User: The target is a T9SS type A sorting domain-containing protein from an unclassified Lentimicrobium, possibly just one domain of it.

Target sequence: MKKIFTILLIITASLQLSAQNFYFEPSNELSKVIGISSSSYLRLNILRNPAVDTVRLKYELVTNTIPDEWYRSYCDNHGCMSSLPEYGEMSPLFDEFTSYIELSFDPLYIDGSGAVAYYIYESGDYDNGQTMTFNVETEGFVGIEDRFAESIFISPNPFQNFINVSNDQDIQELNLYDITGKQIQTISTIASTQYTMETSQLNNGIYLLEIIDMFGNKTTRKLTKN

Starting binder: NESKYDFNFFAVHAIVRLLKRMMRNPDEELKKLARKIVKKIQSPDFKIEEIIELLKKALKRVEDSDDPEDKKIKKMIKKIIKKLEKEL

Modelled complex:
């Protein structure tokens, strides 16, 4: 009696899961870490259960926490737009036709995160829909200054009479400190990818160099004068 | 009529490339204009004339500059305005 009920429960749960008239591929949820300076795309496909002749779907936007300053686009089988539609109809699913939703995001140099969710349901059957979810966050959301640190090139170290600083983008400011935190030199308004500091007058010892780019990103390097 | 598909998507790609350059420019007024443009192109009542107006304001900020990056922004703005005016 208990073993028969256990088998029926498993079979019933399987039949209930396979009773959906449509499904998502590869899943009902995507998450992606995206760069702050490029467009990134997320796509979920929508497929008909082969046991059903035709599936007619509608969608409703139920979550949108994407930062207002990001560029976004929405695409489906009808085409693309530069906004997230609140509701609409999808192309019908029959035979071998599939549908999709594809979102794109460009953060335009603004760190952040967000989510978009669409509730997908059959026409006339709102209560039995399914939600697809897209999650995004910027690469290095906490660590953008760590990536800046990797782009800075300083030589020589140990130094004697000069320090050459280079970066992929323009350097705005250099601040040199001794180990007590006393500011020794400040060079402002550099606006160049390279700068050479003259250091022949400095005492031997350990120094901290703060580098600031044109976006306000900062990194600090420990340097030794011999 | 599906208003969600009435947008010239190729023109938007050119605009987004320009906005990236404006956002990394040290001129805070250019960054402010870029943020206004990105919000406007995503508005359901988007009008090309309003985008052109904002681009002309950005053009004024860079028109007389000798800076090479500002000259690139100037060239991009002029090209985009010409393209958008053909869509009117």
């Amino acid at each position: 009696m208990k073993k028969i009920f256990t088998i029926l429960l498993i079979i019933t749960a399987s039949l209930q899961l396979s009773a959906q008239n449509f499904y998502f591929e590869p899943s009902n949820e995507l998450s992606k870490v995206i760069g702050i300076s490029s467009s990134s795309y997320l796509r979920l496909n929508i497929l008909r259960n082969p046991a059903v002749d035709t599936v007619r779907l509608k969608y409703e936007l139920v979550t949108n926490t994407i930062p207002d300053e990001w560029y976004r686009s929405y695409c489906d089988n009808h085409g693309c737009m530069s906004s997230l539609p609140e509701y609409g109809e999808m192309s019908p699913l029959f035979d071998e036709f599939t549908s999709y939703i594809e979102l794109s995001f460009d953060p335009l140099y603004i760190d952040g995160s967000g989510a978009v969710a669409y509730y997908i349901y059959e026409s006339g059957d709102y209560d039995n829909g399914q939600t697809m979810t897209f999650n995004v966050e910027t690469e290095g959301f906490v660590g953008i200054e760590d990536r800046f640190a990797e782009s800075i090139f300083i030589s020589p170290n140990p130094f004697q009479n000069f320090i050459n600083v280079s970066n992929d983008q323009d350097i705005q400011e250099l601040n040199l400190y001794d180990i007590t935190g006393k500011q020794i030199q400040t060079i402002s308004t550099i606006a160049s990818t390279q700068y050479t500091m003259e250091t022949s007058q400095l005492n031997n010892g350990i120094y901290l160099l703060e580098i600031i780019d044109m976006f306000g990103n900062k990194t600090t390097r420990k340097l030794t004068k011999n | 009529n599906e208003s969600k598909y009435d947008f010239n998507f190729f023109a938007v790609h050119a605009i987004v490339r320009l906005l990236k350059r404006m956002m990394r420019n040290p001129d805070e007024e250019l960054k402010k204009l870029a943020r206004k443009i990105v919000k406007k192109i995503q508005s359901p009542d988007f009008k090309i004339e309003e985008i052109i107006e904002l681009l002309k304001k950005a053009l004024k900020r860079v028109e007389d500059s000798d800076d090479p990056e500002d000259k690139k922004i100037k060239k991009m703005i002029k090209k985009i305005i010409k393209k958008l005016e053909k869509e009117l």

Model: Every structure described here, and every gain, loss or tie, is a computed estimate rather than a measurement.

User: With the starting binder as the template, what does K4Q do?

Model: It ranks about the same, so the template stays. The binder's loop residue K4 only grazes the target's M81, Y87 and G88, and glutamine makes no lasting contact, so little seems to be at stake.

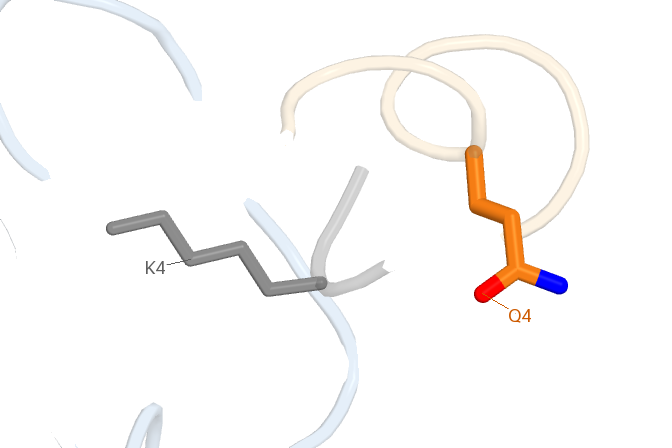
K4Q, with the old binder overlaid on the new pose and no target residue near enough to draw; close-ups show old side chains in gray, new ones in orange and target residues in blue. The close-ups each come from a single predicted structure, whose polar contacts are dashed; the description keeps to bonds found in a majority of the models.

User: What about F9R, M23L and E28P together?

Model: The prediction is level, and the template is kept. In helix 1, R9 retains phenylalanine's contact with target C80 but not S73, while L23 trades target I110 for L108 and Y109. Position 28, in helix 2, stays off the interface. Gains and losses may cancel.

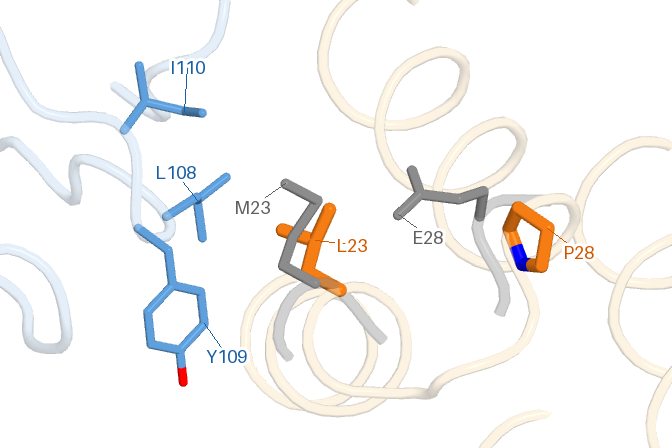
M23L and E28P, with target L108, Y109 and I110.

User: And Y5N, V12D and V16D?

Model: This mutant is far less likely to bind, by the model, and has no reliable pose. In the template, binder Y5 hydrogen-bonds to target D76 and lies along H78 to M81, while both helix 1 valines rest on target Y71. Charged aspartates probably suit that aromatic surface poorly, though no single change can be blamed.

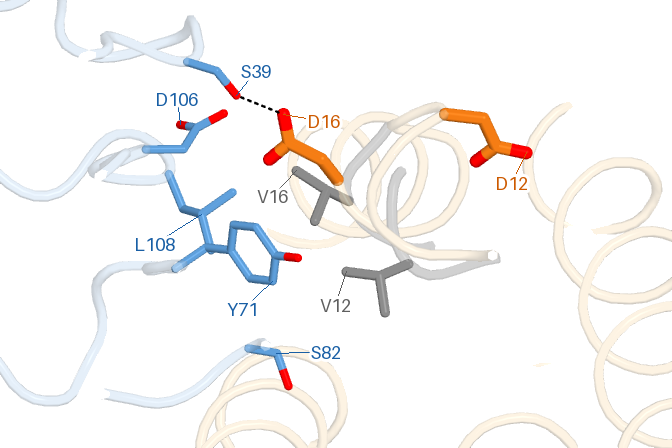
V16D and V12D, with target S39, Y71, S82, D106 and L108.

User: How does K20R fare?

Model: It comes out even and is not adopted. The helix 1 lysine and its replacement both form a salt bridge with target D106. Arginine gains a hydrogen bond to target S39 and touches S38, but gives up the S37 backbone bond and Y109 packing, apparently an even exchange.

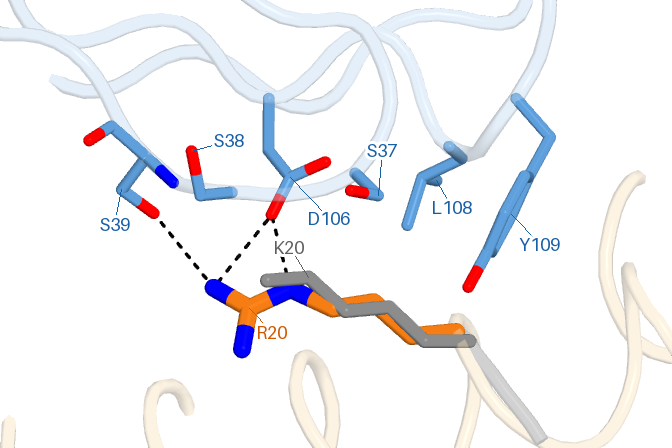
K20R, with target S37, S38, S39, D106, L108 and Y109.

User: What happens with E2S?

Model: The ranking hardly moves, so the template stands. Neither side chain at this loop position has a stable contact with the target.

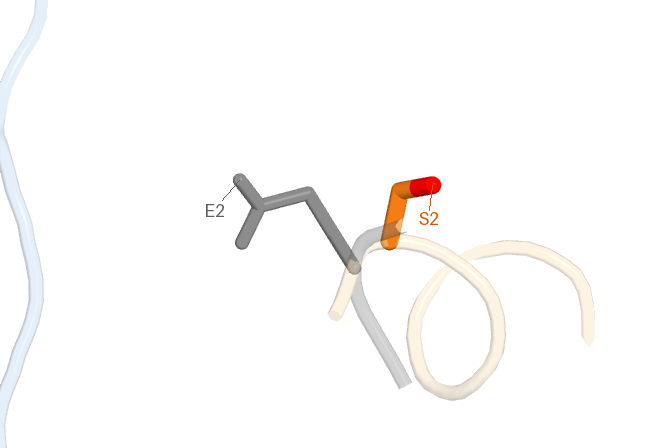
E2S, with no target residue near enough to draw.

User: And Y5F?

Model: Predicted binding is about the same, leaving the template as it is. Without the hydroxyl, this binder loop residue loses its hydrogen bond to target D76, and of its packing partners only M81 remains. Those lost contacts appear dispensable.

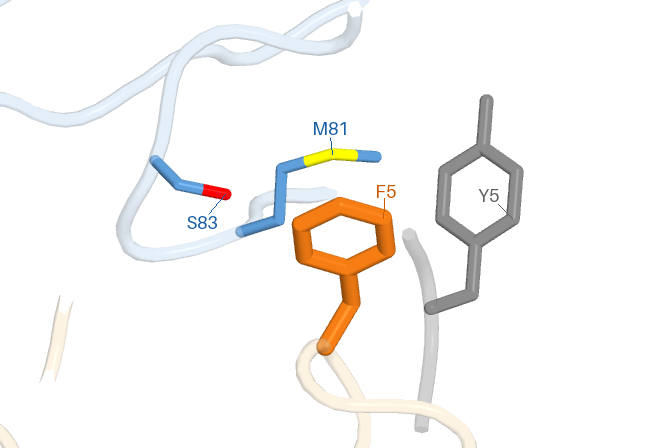
Y5F, with the old binder overlaid on the new pose, beside target M81 and S83.

User: What do L19V, M23A and N25S do?

Model: They are predicted to impair binding severely, and no dependable pose emerges. The template's L19 and M23, in helix 1, lean on target L108 and I110 respectively, while loop residue N25 makes no regular contact. Shortening both hydrophobic side chains plausibly leaves that patch uncovered, but the changes are not separated.

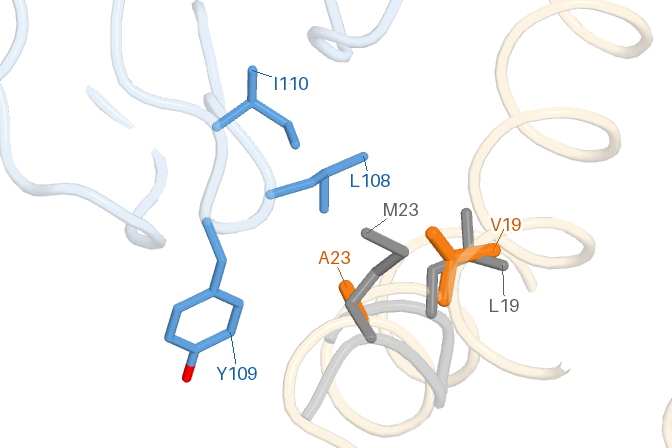
M23A and L19V, with target L108, Y109 and I110.

User: How about D6W, K31R and I41L?

Model: This mutant comes out ahead in the prediction and becomes the template. Binder D6 has no settled partner, whereas W6 lies against target S73, C80 and M81, hydrogen-bonds to S82 and pairs backbones with C80. In helix 2, position 31 stays clear of the target, and L41 touches target Y71 as isoleucine does. The broad tryptophan ring is a plausible source of the gain, but all three changes share the credit.

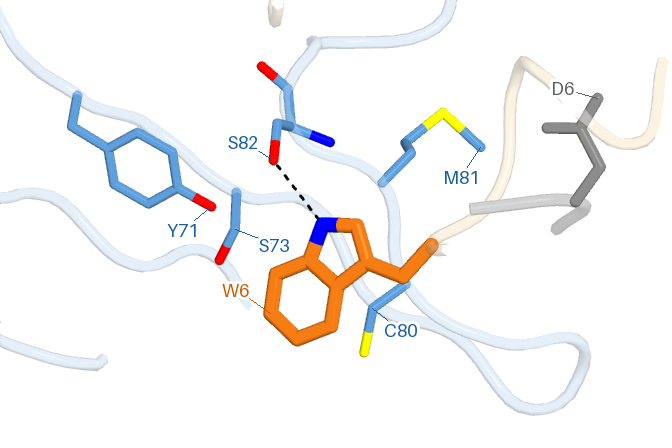
D6W, with the old binder overlaid on the new pose, beside target Y71, S73, C80, M81 and S82.

User: What does V16A do to that template?

Model: It ranks better and is carried forward. Alanine still touches target Y71, but the pose shifts. Binder F7 takes over from W6 in pairing with the target's C80 backbone, binder F9 reaches target Y41, and the backbone of binder V12 hydrogen-bonds to Y71. The smaller side chain seems to let helix 1 settle more favorably.

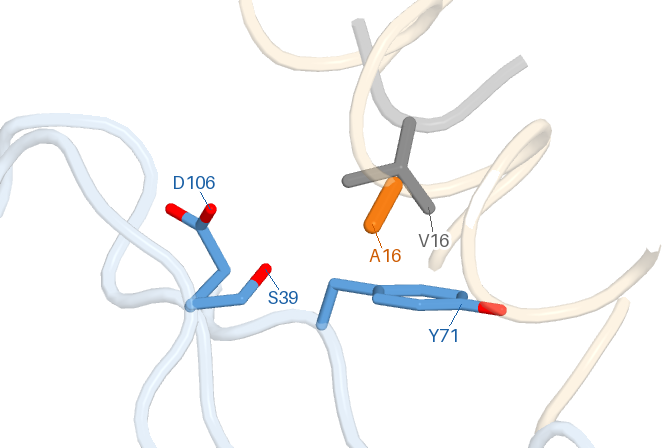
V16A, with target S39, Y71 and D106.

User: And K79E?

Model: The model sees no real difference, so the template keeps K79. This helix 4 position holds no contact with the target, whichever charge it carries.

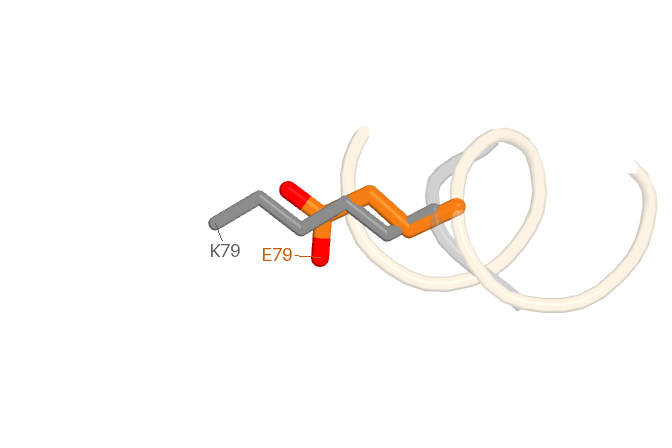
K79E, with no target residue near enough to draw.

User: What about N8F?

Model: It falls far behind in the prediction. The binder's N8, in the loop before helix 1, just brushes target C80, and phenylalanine finds no consistent partner. Nearby, binder F9 loses target Y41, and binder V12 loses S73 and C80. The damage may be indirect, with asparagine helping to shape the start of the helix.

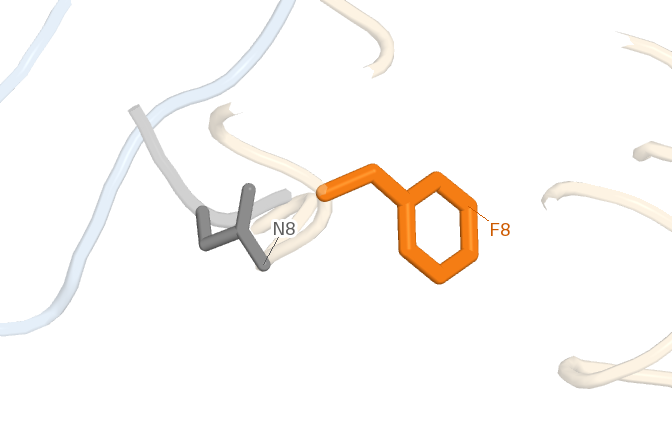
N8F, with no target residue near enough to draw.

User: How do F7Y, L19I and Q42N fare?

Model: Together they rank far worse. Binder Y7 lacks the backbone bond that F7 makes to target C80, and I19 keeps target L108 but loses Y71. In helix 2, N42 preserves glutamine's hydrogen bonds to target R72 and the D68 backbone, adding one to the W70 backbone. That points tentatively to positions 7 and 19.

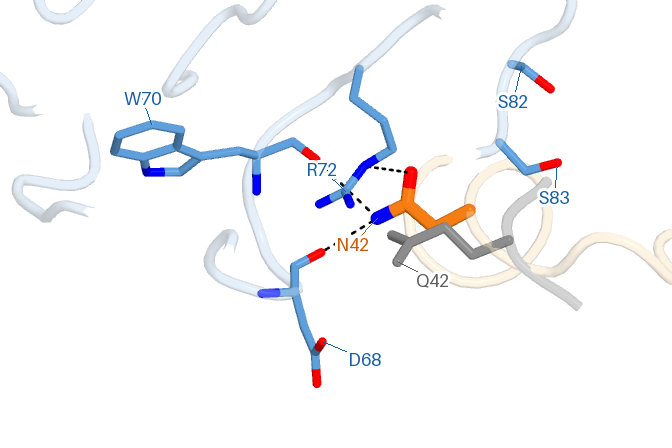
Q42N, with target D68, W70, R72, S82 and S83.

User: And W6R?

Model: The result is a predicted tie, and W6 stays. In this template the tryptophan spreads over target Y74, D76 and H78 to M81. Arginine covers part of that surface, forms a salt bridge with D76, and hydrogen-bonds to target Y59 and the G79 backbone. Polar bonds seem to compensate for the missing ring.

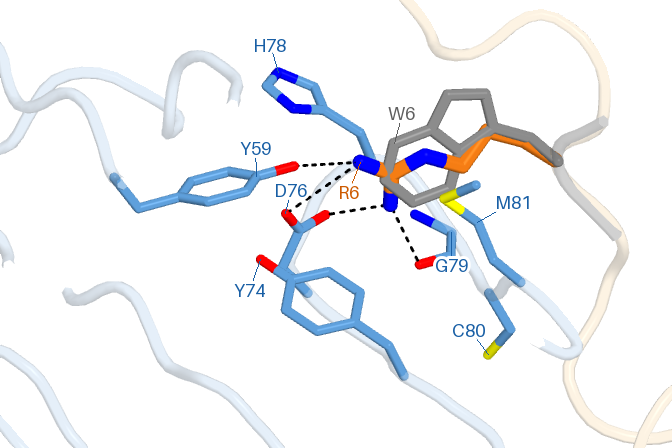
W6R, with target Y59, Y74, D76, H78, G79, C80 and M81.

User: What does A16M do?

Model: The model makes this mutant much less likely to bind. Methionine keeps alanine's contact with target Y71 and reaches D106, but the pose shifts and the contacts that binder F7, F9 and V12 gain with V16A disappear. Its bulk probably pushes helix 1 out of place.

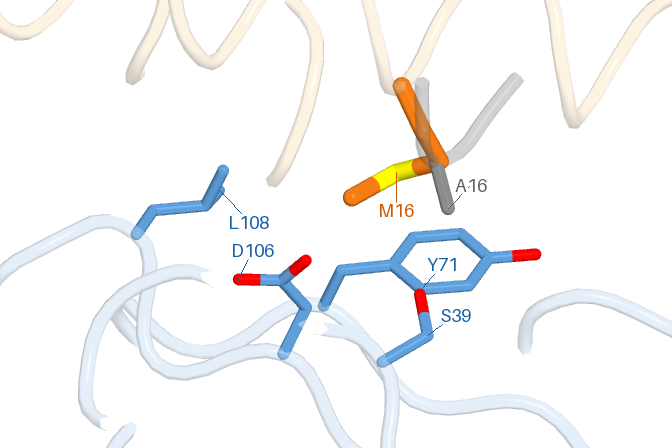
A16M, with target S39, Y71, D106 and L108.

User: What about F9Y, A16K and L19I?

Model: They rank far worse, with no trustworthy pose. In the template, binder F9 sits against target Y41 and C80, A16 against Y71, and L19 against Y71 and L108. A long, charged lysine fits poorly with the apparent preference for a small residue at 16, though the other changes could contribute.

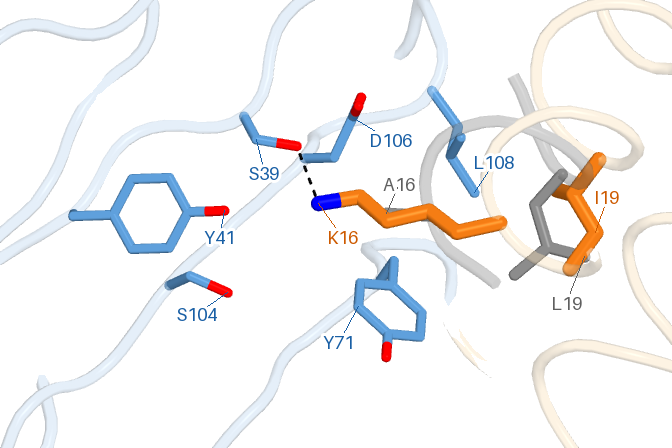
A16K and L19I, with target S39, Y41, Y71, S104, D106 and L108.

User: And F7W?

Model: It is predicted to impair binding. Tryptophan keeps the loop's backbone bond to target C80 and adds contact with M81, but binder F9 loses target Y41 and binder V12 loses S73. The larger ring may disturb the neighboring helix.

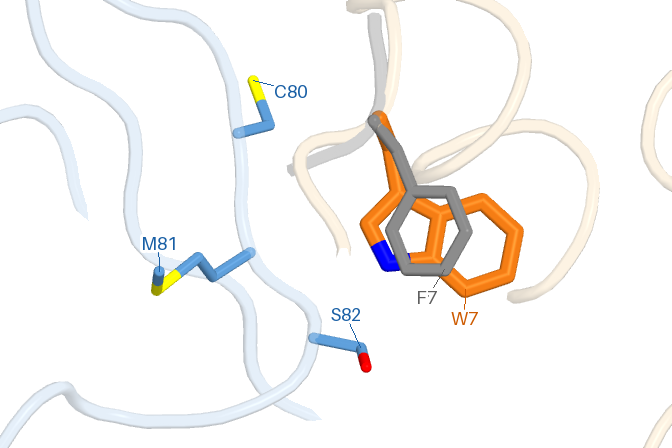
F7W, with target C80, M81 and S82.

User: What does L19I do alone?

Model: It comes out far behind in the prediction. Leucine spans target Y71 and L108, while isoleucine touches only L108, and binder L41 also loses Y71. Branching next to the backbone probably gives the wrong shape here. This change could by itself account for the poor showing of both earlier mutants containing it.

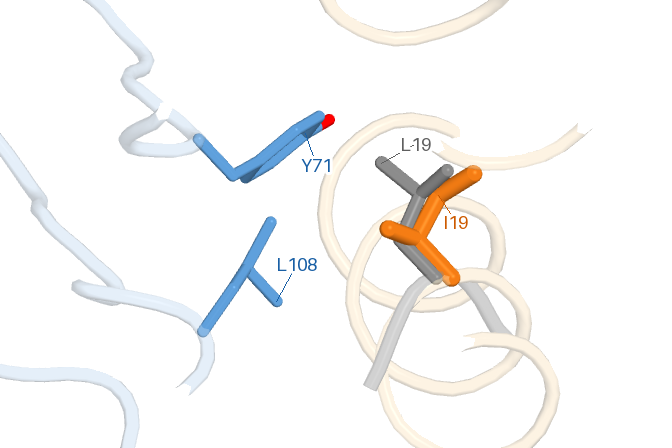
L19I, with target Y71 and L108.

User: How does K20R fare on the current template?

Model: Here it is predicted to improve binding, and it joins the template. Arginine keeps lysine's salt bridge to target D106 and its contacts with S37 and Y109, while adding a hydrogen bond to the S37 backbone and packing against S38, D106 and L108. Binder K4 also bonds to the target's Y87 backbone. Since the same change is neutral in the starting binder, the shifted pose may be what makes its broad guanidinium group useful.

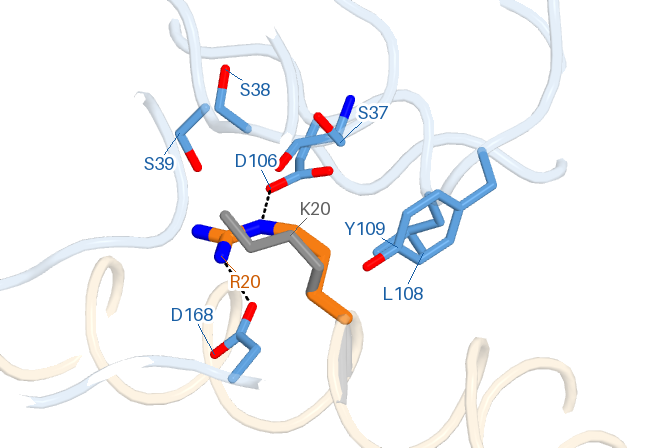
K20R, with the old binder overlaid on the new pose, beside target S37, S38, S39, D106, L108, Y109 and D168.

User: Which design ranks best overall?

Model: The one carrying D6W, V16A, K20R, K31R and I41L. It ranks far better than the start, with a confidently predicted interface.

Its sequence: NESKYWFNFFAVHAIARLLRRMMRNPDEELRKLARKIVKKLQSPDFKIEEIIELLKKALKRVEDSDDPEDKKIKKMIKKIIKKLEKEL

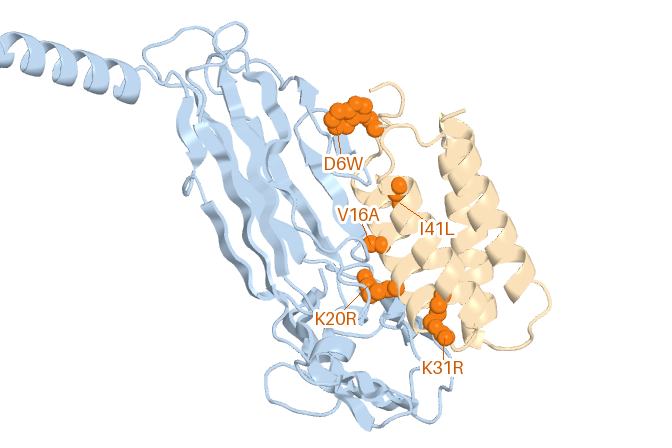
The whole final complex, with the target pale blue, the binder pale orange and the side chains that differ from the start as orange spheres.

User: What does this target want from a binder?

Model: The predictions favor close hydrophobic packing around target Y71 and L108, with a small alanine at binder position 16, leucine at 19, and support from V12, I15, M23 and L41. Beside that patch, they favor a positive side chain at 20 facing target D106, preferably arginine in the final pose.

Along target D76 to M81, they favor a large residue at binder position 6, either tryptophan or arginine, followed by F7, whose backbone pairs with target C80, and N8. Binder F9 and H13 meet target Y41, and Q42 meets D68 and R72, though none is varied alone.

The predictions disfavor bulk at binder positions 16 and 8, tryptophan at 7 and isoleucine at 19. On the weaker evidence of combined changes, they also argue against charges facing target Y71 and against shortening binder residues 19 and 23 together.